# Designing a minibinder for chemotaxis protein CheW

This site on CheW mixes charged side chains, mostly glutamates, with isoleucines and exposed backbone, largely on β-strands. The chemical problem is to cover the nonpolar patches while giving the polar groups between them partners that can replace water.

The target sequence is: MEGEMSELIVFTLKGEKFGIEIEKVREISEMVDVTRVPLAPPYVEGITNLRGEIVPIISLRKRFELGEVEGGEVILIEEKGKPVGFVVDKILGIVKVPKEKIKKVPRMMESVIETKYLKGVAQADKEKYIILDTEKIL

The starting binder, 86 residues long, is: QRRYLTMLERIQRMYELLKNAGAMSPEEIRAFEELMREYREVERRRDSPESRRERRRIARKMQVLLYYIMRRFKEREPEAYRRAMQ

In silico complex, binder last:
Amino acid sequence: MEGEMSELIVFTLKGEKFGIEIEKVREISEMVDVTRVPLAPPYVEGITNLRGEIVPIISLRKRFELGEVEGGEVILIEEKGKPVGFVVDKILGIVKVPKEKIKKVPRMMESVIETKYLKGVAQADKEKYIILDTEKIL
Amino acid sequence: QRRYLTMLERIQRMYELLKNAGAMSPEEIRAFEELMREYREVERRRDSPESRRERRRIARKMQVLLYYIMRRFKEREPEAYRRAMQ
Repeated sequence: MEGEMSELIVFTLKGEKFGIEIEKVREISEMVDVTRVPLAPPYVEGITNLRGEIVPIISLRKRFELGEVEGGEVILIEEKGKPVGFVVDKILGIVKVPKEKIKKVPRMMESVIETKYLKGVAQADKEKYIILDTEKIL
Repeated sequence: QRRYLTMLERIQRMYELLKNAGAMSPEEIRAFEELMREYREVERRRDSPESRRERRRIARKMQVLLYYIMRRFKEREPEAYRRAMQ
């Protein structure tokens, strides 16, 4: 019963609602100061020293070509044992979704965001959440 | 040569700061303390991959709750927030 549920940390990018599986998330925070990395892709804001770890900070708005805004909030994920920070517009909270309510991403979603970055779409509480595949974003 | 706090220590410290600043409602204090009790219950079990996953999940919930409260406090009372974080 419990093994059929997925918990998502949910957030916004340009008014759209997205989610990341809670198991991928190390912590959340306010925006951090970054040091630019020369020659890094434009969506890499830079690196930050987080309690002795060097953490790259990636703008999801830039990664998905959704335009830029000032500010944001940070979701720190762990991928292959290494931390990466994602800048998002605003963190909304945690949503619990049965796994059977997570559907495949329609190909027509491509007009909004490249579907290779997505795991699925969850329907919960009369809301739709676009679930990211964090491994593919890196 | 600085020692960094653990995730749980940071959560506990933020809780005490927000509570002492009067930034938490009684309901929010109860919600946080229930999550901490759940965390401690799992912590008392034999250490296992399952126990560690469950503790991490509870800690993330505590962090999200405190993050909302901190964000609200900063927006509503920025001067008091700044003093509390010094």

Every structure and every effect on binding described here is predicted by computation, not measured. The binder meets the target mainly through helix 3, with further contacts from helix 1 and the loop before it. Each variant is made from the best design so far and compared with it. Substitutions always refer to the binder.

## Q63->F

Binder Q63, in helix 3, rests against target E27 and hydrogen-bonds to the backbone of I28. What happens when a phenyl ring replaces its amide?

The variant ranks worse and is set aside. It has no reliably predicted pose, but a plausible cost is the backbone hydrogen bond, which a phenylalanine side chain cannot make.

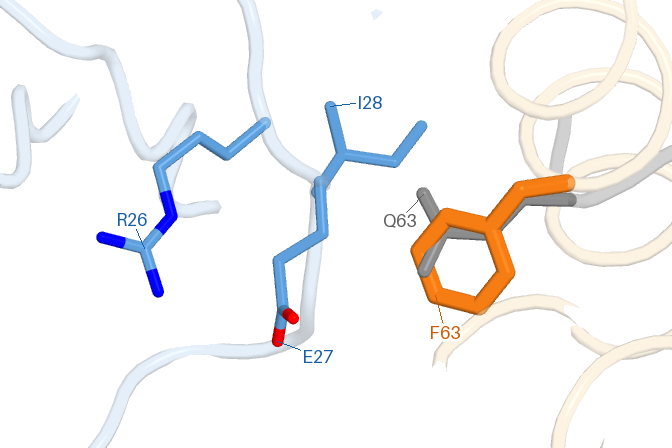
Q63->F beside target R26, E27 and I28, with the old side chain in gray, the new one in orange and target residues in blue. Throughout, dashed lines are the polar contacts of just the one model drawn; the description keeps to bonds found in a majority of the models.

## K61->H

Binder K61, also in helix 3, forms a salt bridge with target E7 and lies against I94. How does histidine compare?

It is predicted to stabilize the complex greatly, and this becomes the best design so far. H61 hydrogen-bonds to E7 and still touches I94, although binder M7 loses contact with target E27 and binder R71 stops packing against E73. A compact ring may serve the acid and the isoleucine together better than a flexible lysine does.

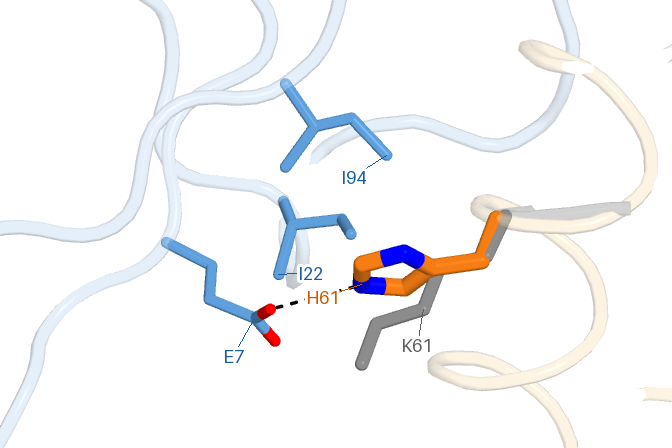
K61->H with target E7, I22 and I94.

## R13->K

Binder R13, in helix 1, has no lasting contact with the target. Does the choice of positive side chain matter here?

The ranking is about the same, so R13 stays. Lysine finds no partner either, and binder R57 loses its contact with target I22 at no evident cost.

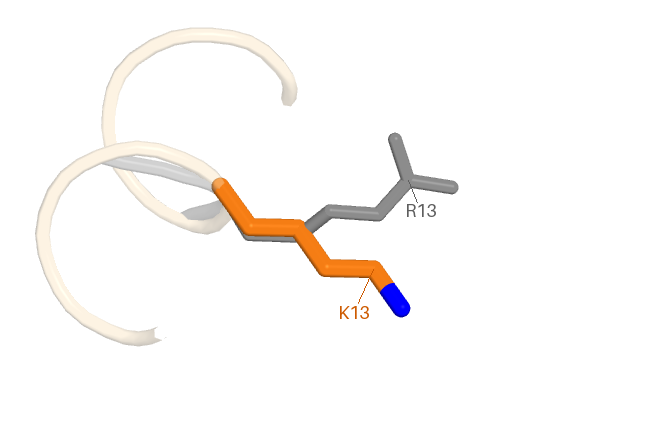
R13->K, with no target residue near enough to draw.

## R55->K

Binder R55 belongs to helix 3 but does not steadily touch the target. What does the same exchange do there?

The ranking barely moves, and R55 is retained. K55 also stays clear of the target, so preserving the charge probably leaves little to change.

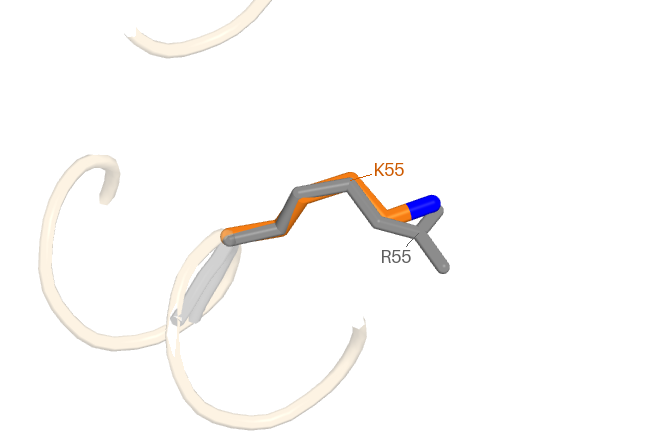
R55->K, with no target residue within drawing range.

## R60->G/V64->Q/R71->E

In helix 3, binder R60 lies against target I22, V25 and R26, hydrogen-bonding to the backbone of the latter two. V64 covers I28, G93 and I94, while R71 pairs with E73, touches K90 and hydrogen-bonds to the I91 backbone. How do glycine, glutamine and glutamate fare in their places?

The variant ranks far worse and is dropped. Its pose is uncertain, and the blame cannot be divided. Glycine removes a side chain and tends to weaken helices, glutamine brings polarity to a nonpolar patch, and glutamate could repel E73.

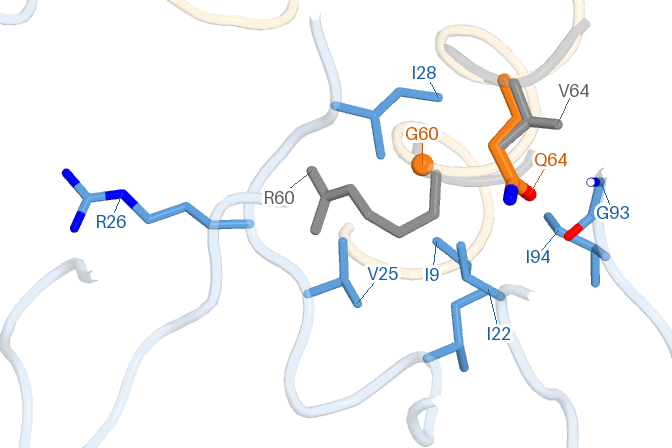
R60->G and V64->Q, with the variant laid onto the earlier design's pose, near target I22, V25, R26, I28, G93 and I94.

## Y67->I

Binder Y67, in helix 3, spreads over target I28, S29, E30 and E73 and hydrogen-bonds to E73. What follows from a branched aliphatic side chain?

The substitution is predicted to destabilize the complex greatly, so Y67 stays. I67 touches I28, S29 and E30 but misses E73. Among other shifts, binder K74 loses its salt bridge to target E30, and binder Y81 gains a hydrogen bond to it. Isoleucine probably lacks the reach and flat face to span this patch.

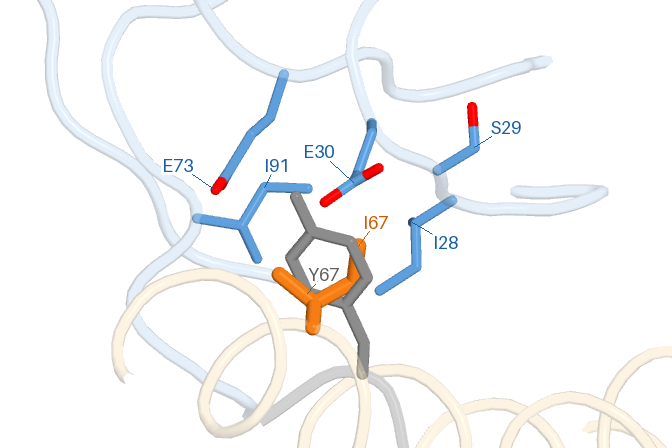
Y67->I among target I28, S29, E30, E73 and I91.

## Y4->S

Binder Y4, in the loop before helix 1, leans on target R51 and G52. What if it shrinks to serine?

The variant ranks far worse and is not kept. S4 makes no stable contact with the target. Aromatic rings often sit well against arginine and the backbone exposed at glycine, and serine is probably too small to do so.

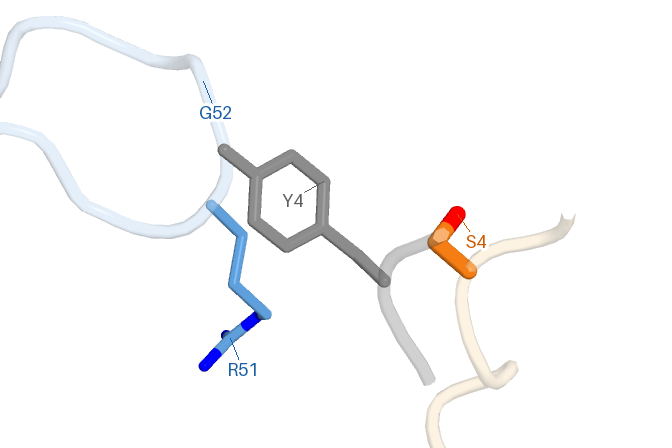
Y4->S next to target R51 and G52.

## Q1->D/R60->K/Y67->F

Binder Q1, at the chain's start, has no steady partner. R60 engages target I22, V25 and R26, and Y67 spans I28 to E30 and hydrogen-bonds to E73. What do aspartate, lysine and phenylalanine do together?

The variant ranks better, and all three substitutions are carried forward. D1 remains free, while K60 touches I22 and V25 and hydrogen-bonds to their backbone. F67 gives up the hydrogen bond but keeps the packing and adds I91. Binder M7 regains target E27, and binder Q63 engages I28. No single substitution can take the credit, though the tyrosine hydroxyl appears dispensable in this combination.

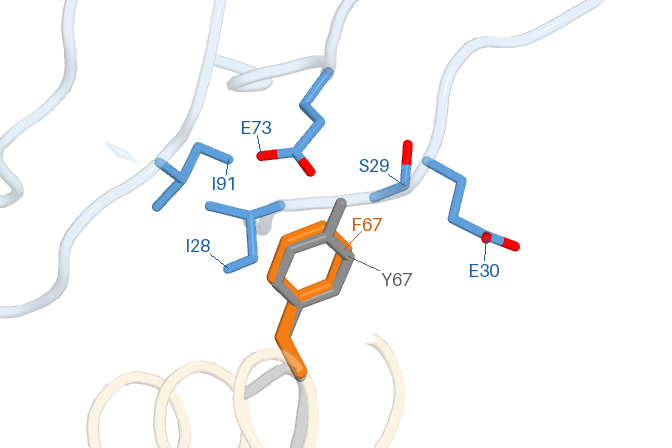
Y67->F with target I28, S29, E30, E73 and I91.

## V64->I/F67->E/R71->F

Binder V64 covers target I28, G93 and I94, F67 covers the neighboring patch, and R71 pairs with E73 and the I91 backbone. How does this stretch respond to isoleucine, glutamate and phenylalanine?

The variant ranks far worse, with no dependable pose, and is discarded. E67 would place an acid near target E30 and E73, F71 cannot form a salt bridge, and I64 might crowd its neighbors. Any of these could contribute.

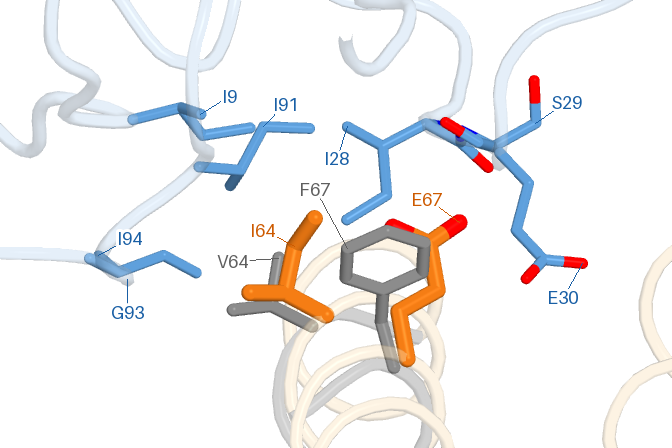
V64->I and F67->E, with the variant laid onto the earlier design's pose, near target I28, E30, I91, G93 and I94.

## M7->F

Binder M7, in helix 1, rests on target E27. How does a ring compare with its flexible chain?

Phenylalanine is predicted to stabilize the complex and joins the best design so far. F7 touches the same E27, so the contacts alone do not explain the gain. A broad, rigid face may cover the glutamate's methylene groups better.

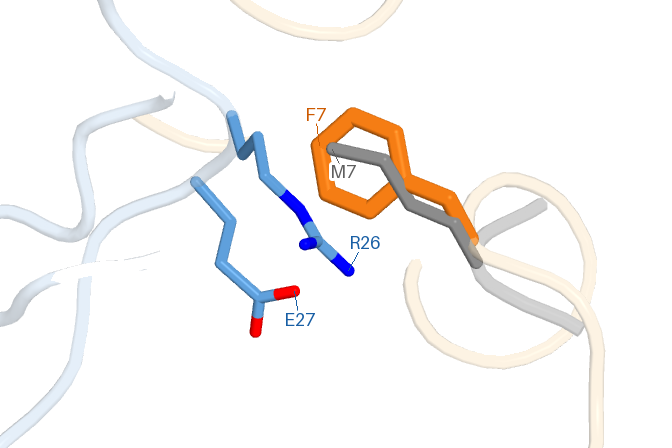
M7->F beside target R26 and E27.

## R57->K

Binder R57, in helix 3, forms a salt bridge with target E7. What changes with lysine?

The ranking is essentially level, and R57 remains. K57 keeps the bridge and also packs against E7 and I22, which suggests that either positive side chain serves.

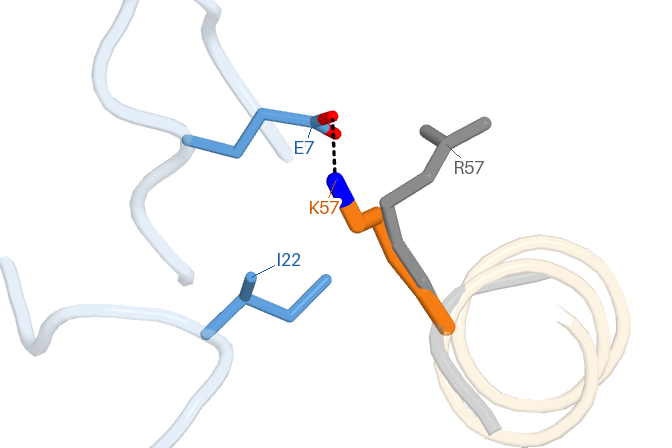
R57->K with target E7 and I22.

## L8->K/H61->N/F67->H

Binder L8, in helix 1, has no regular target contact. H61 engages target E7 and I94, and F67 spans I28 to E30, E73 and I91. What comes of making all three more polar?

Together they are predicted to destabilize the complex greatly, and none is kept. K8 finds no partner, and N61 preserves the E7 hydrogen bond and I94 contact. H67 touches I28 and hydrogen-bonds to E73 but leaves S29, E30 and I91. The cause could be that lost coverage, the missing ring at 61, or an effect of K8 on the binder's fold.

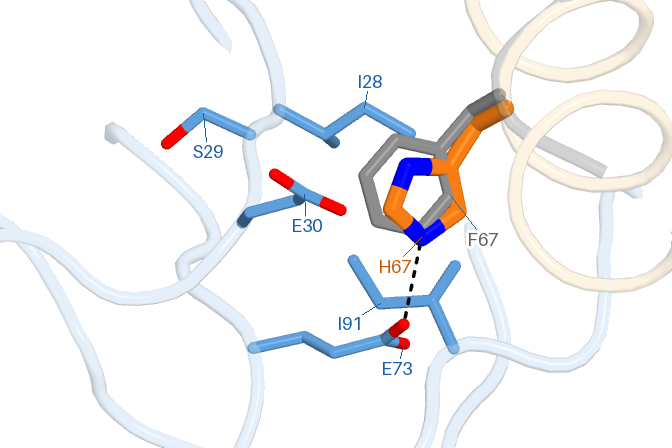
F67->H among target I28, S29, E30, E73 and I91.

## F7->I

Binder F7 lies against target E27. How does isoleucine, another nonpolar residue, fare there?

It ranks worse, so F7 stays. I7 only grazes R26 and E27. Methionine and phenylalanine both reach E27 properly, so length and shape seem to matter beyond hydrophobicity.

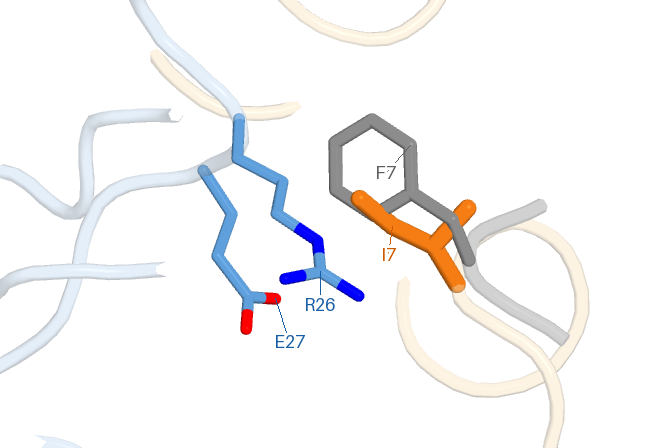
F7->I near target R26 and E27.

## R10->W

Binder R10, in helix 1, forms a salt bridge with target E27 and lies against R51 despite their like charges. What does a large neutral ring do here?

The variant ranks far worse and is set aside. W10 merely brushes R51 and has no bridge to E27. Losing that pairing probably outweighs any relief from repulsion.

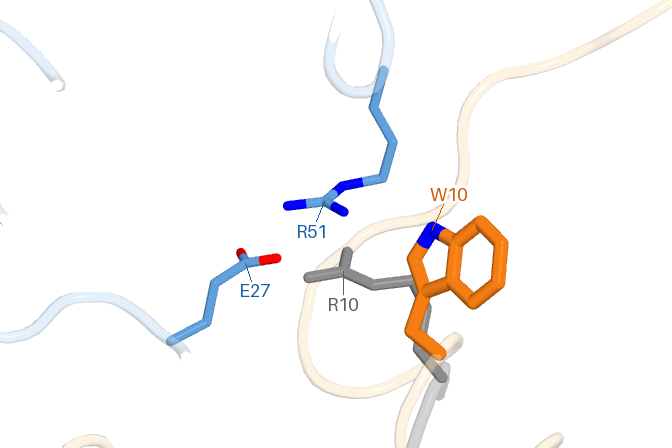
R10->W with target E27 and R51.

## R10->A/R57->Q/R71->K

These binder arginines pair with target E27, E7 and E73 respectively, and R71 also hydrogen-bonds to the I91 backbone. What happens with alanine, glutamine and lysine instead?

A large destabilization is predicted, and the arginines stay. A10 loses touch with the target, and Q57 only skims I22 and E23. K71 keeps the E73 bridge but not the backbone bond. Binder K60 also stops packing against target V25, and binder Y81 loses a hydrogen bond to target E30. The missing salt bridges are likely contributors, though their shares are unknown.

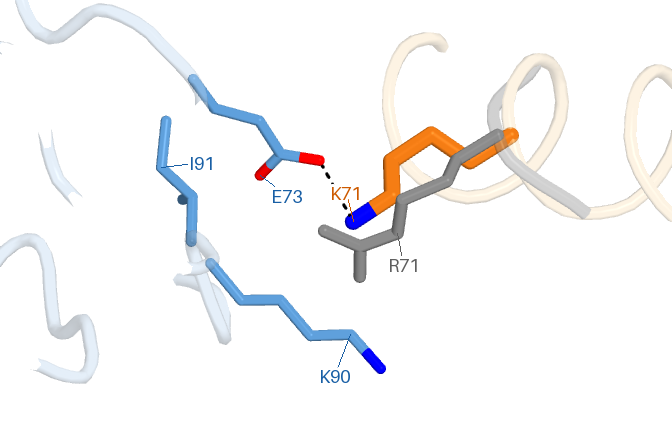
R71->K beside target E73, K90 and I91.

## R30->A/F67->H/M70->K

Binder R30, in helix 2, has no steady target contact. F67 covers the patch around target I28, and M70, in helix 3, touches target E30. How do alanine, histidine and lysine combine?

The variant ranks about the same and is not adopted. A30 stays free, and H67 again touches I28 and hydrogen-bonds to E73. K70 forms a salt bridge with E30 while binder K74 loses its own. Histidine at 67 is therefore tolerated in this company, perhaps because K70 compensates, and it may not explain the earlier drop with L8->K/H61->N/F67->H.

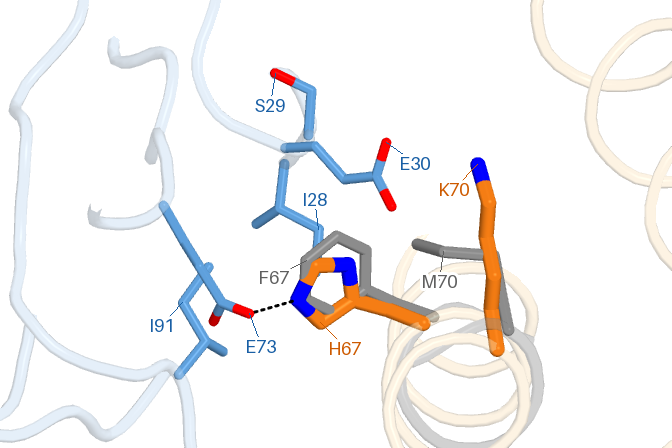
F67->H and M70->K with target I28, S29, E30, E73 and I91.

## H61->V

Binder H61 hydrogen-bonds to target E7 and touches I94. What does a purely nonpolar side chain do between them?

Valine ranks far worse, so H61 is retained. V61 keeps I94 but offers E7 nothing. Elsewhere, binder R57 regains target I22 and binder Y81 releases target E30. A polar partner for E7 seems important, though not the whole story, since lysine also supplied one and ranked far below histidine.

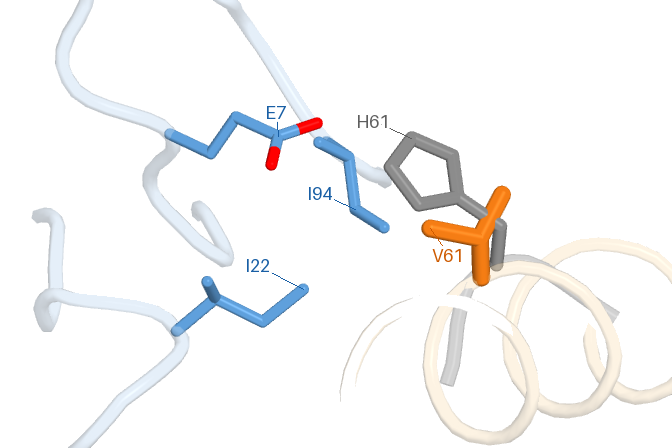
H61->V near target E7, I22 and I94.

## R10->D

Binder R10 pairs with target E27 while sitting beside the positive R51. What if its charge is reversed?

The reversal is predicted to destabilize the complex greatly and is dropped. D10 does form a salt bridge with R51, but the E27 bridge disappears. Binder Y4 also leaves target R51 and G52, and binder Y81 leaves target E30. As with tryptophan, abandoning E27 appears costly, and the new ion pair may disturb the seat of Y4.

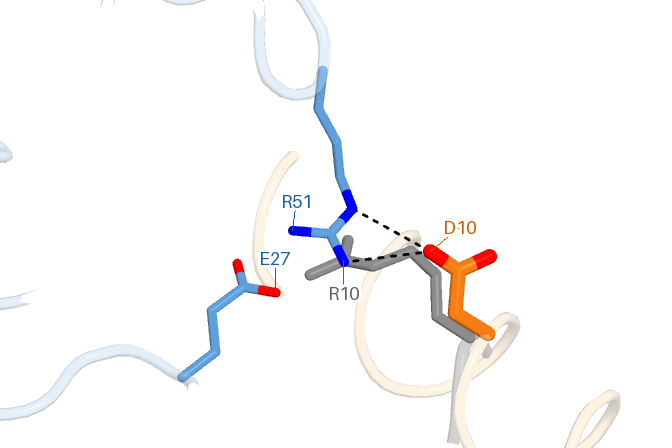
R10->D with target E27 and R51.

## F67->M

Binder F67 contacts target I28, S29, E30, E73 and I91. How does flexible methionine compare?

It ranks worse, and F67 stays. M67 touches the same residues, so the contacts do not account for the difference. A rigid, flat ring may fit this surface more closely.

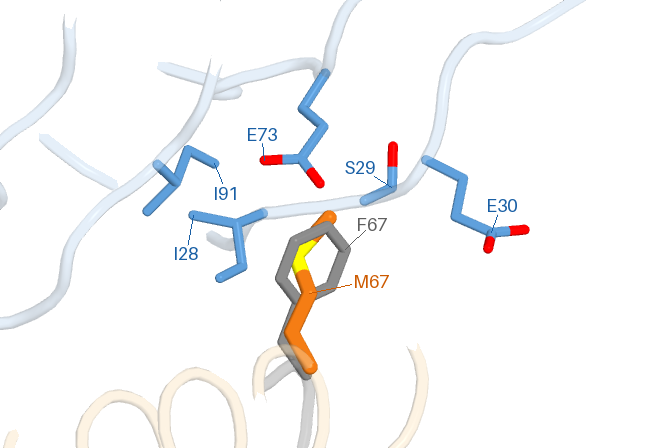
F67->M among target I28, S29, E30, E73 and I91.

## The overall best design

The best design carries Q1->D/M7->F/R60->K/K61->H/Y67->F. It ranks far better than the start, and its interface is predicted with confidence.

Its sequence is: DRRYLTFLERIQRMYELLKNAGAMSPEEIRAFEELMREYREVERRRDSPESRRERRRIAKHMQVLLFYIMRRFKEREPEAYRRAMQ

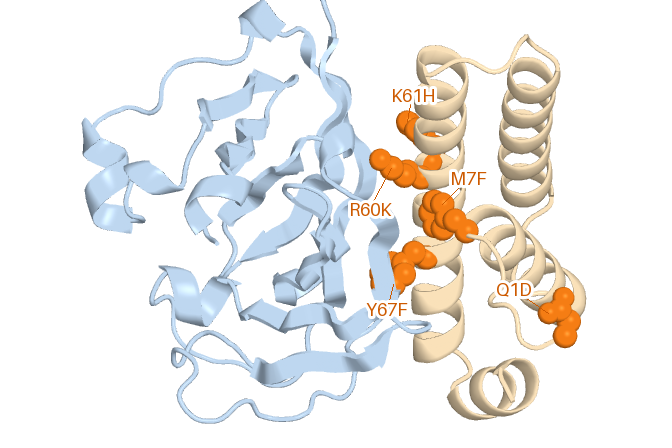
The whole final complex, with the target in pale blue, the binder in pale orange and side chains that differ from the start as orange spheres.

## What CheW wants from a binder

Along helix 3, the predictions favor histidine at 61, serving both target E7 and I94, and glutamine at 63, hydrogen-bonding to the I28 backbone. At 67 they favor a flat ring over the patch around I28. Phenylalanine ranks above methionine, tyrosine far above isoleucine, and histidine is tolerated in one combination.

Near the binder's start, they favor tyrosine at 4 against target R51 and G52, phenylalanine at 7 against E27, and arginine at 10 paired with E27, despite the nearby R51.

Arginine and lysine rank alike at 57, opposite target E7. The best design also has binder K60 at the backbone of target I22 and V25, V64 on the nonpolar patch, and R71 at E73 and the I91 backbone, though these positions were changed only in groups. Binder M70, K74 and Y81 surround target E30.

The predictions argue against replacing side chains that partner the target's glutamates or backbone with purely nonpolar ones, against reversing the charge at 10, and against small or β-branched replacements for the rings at 4, 7, 61 and 67.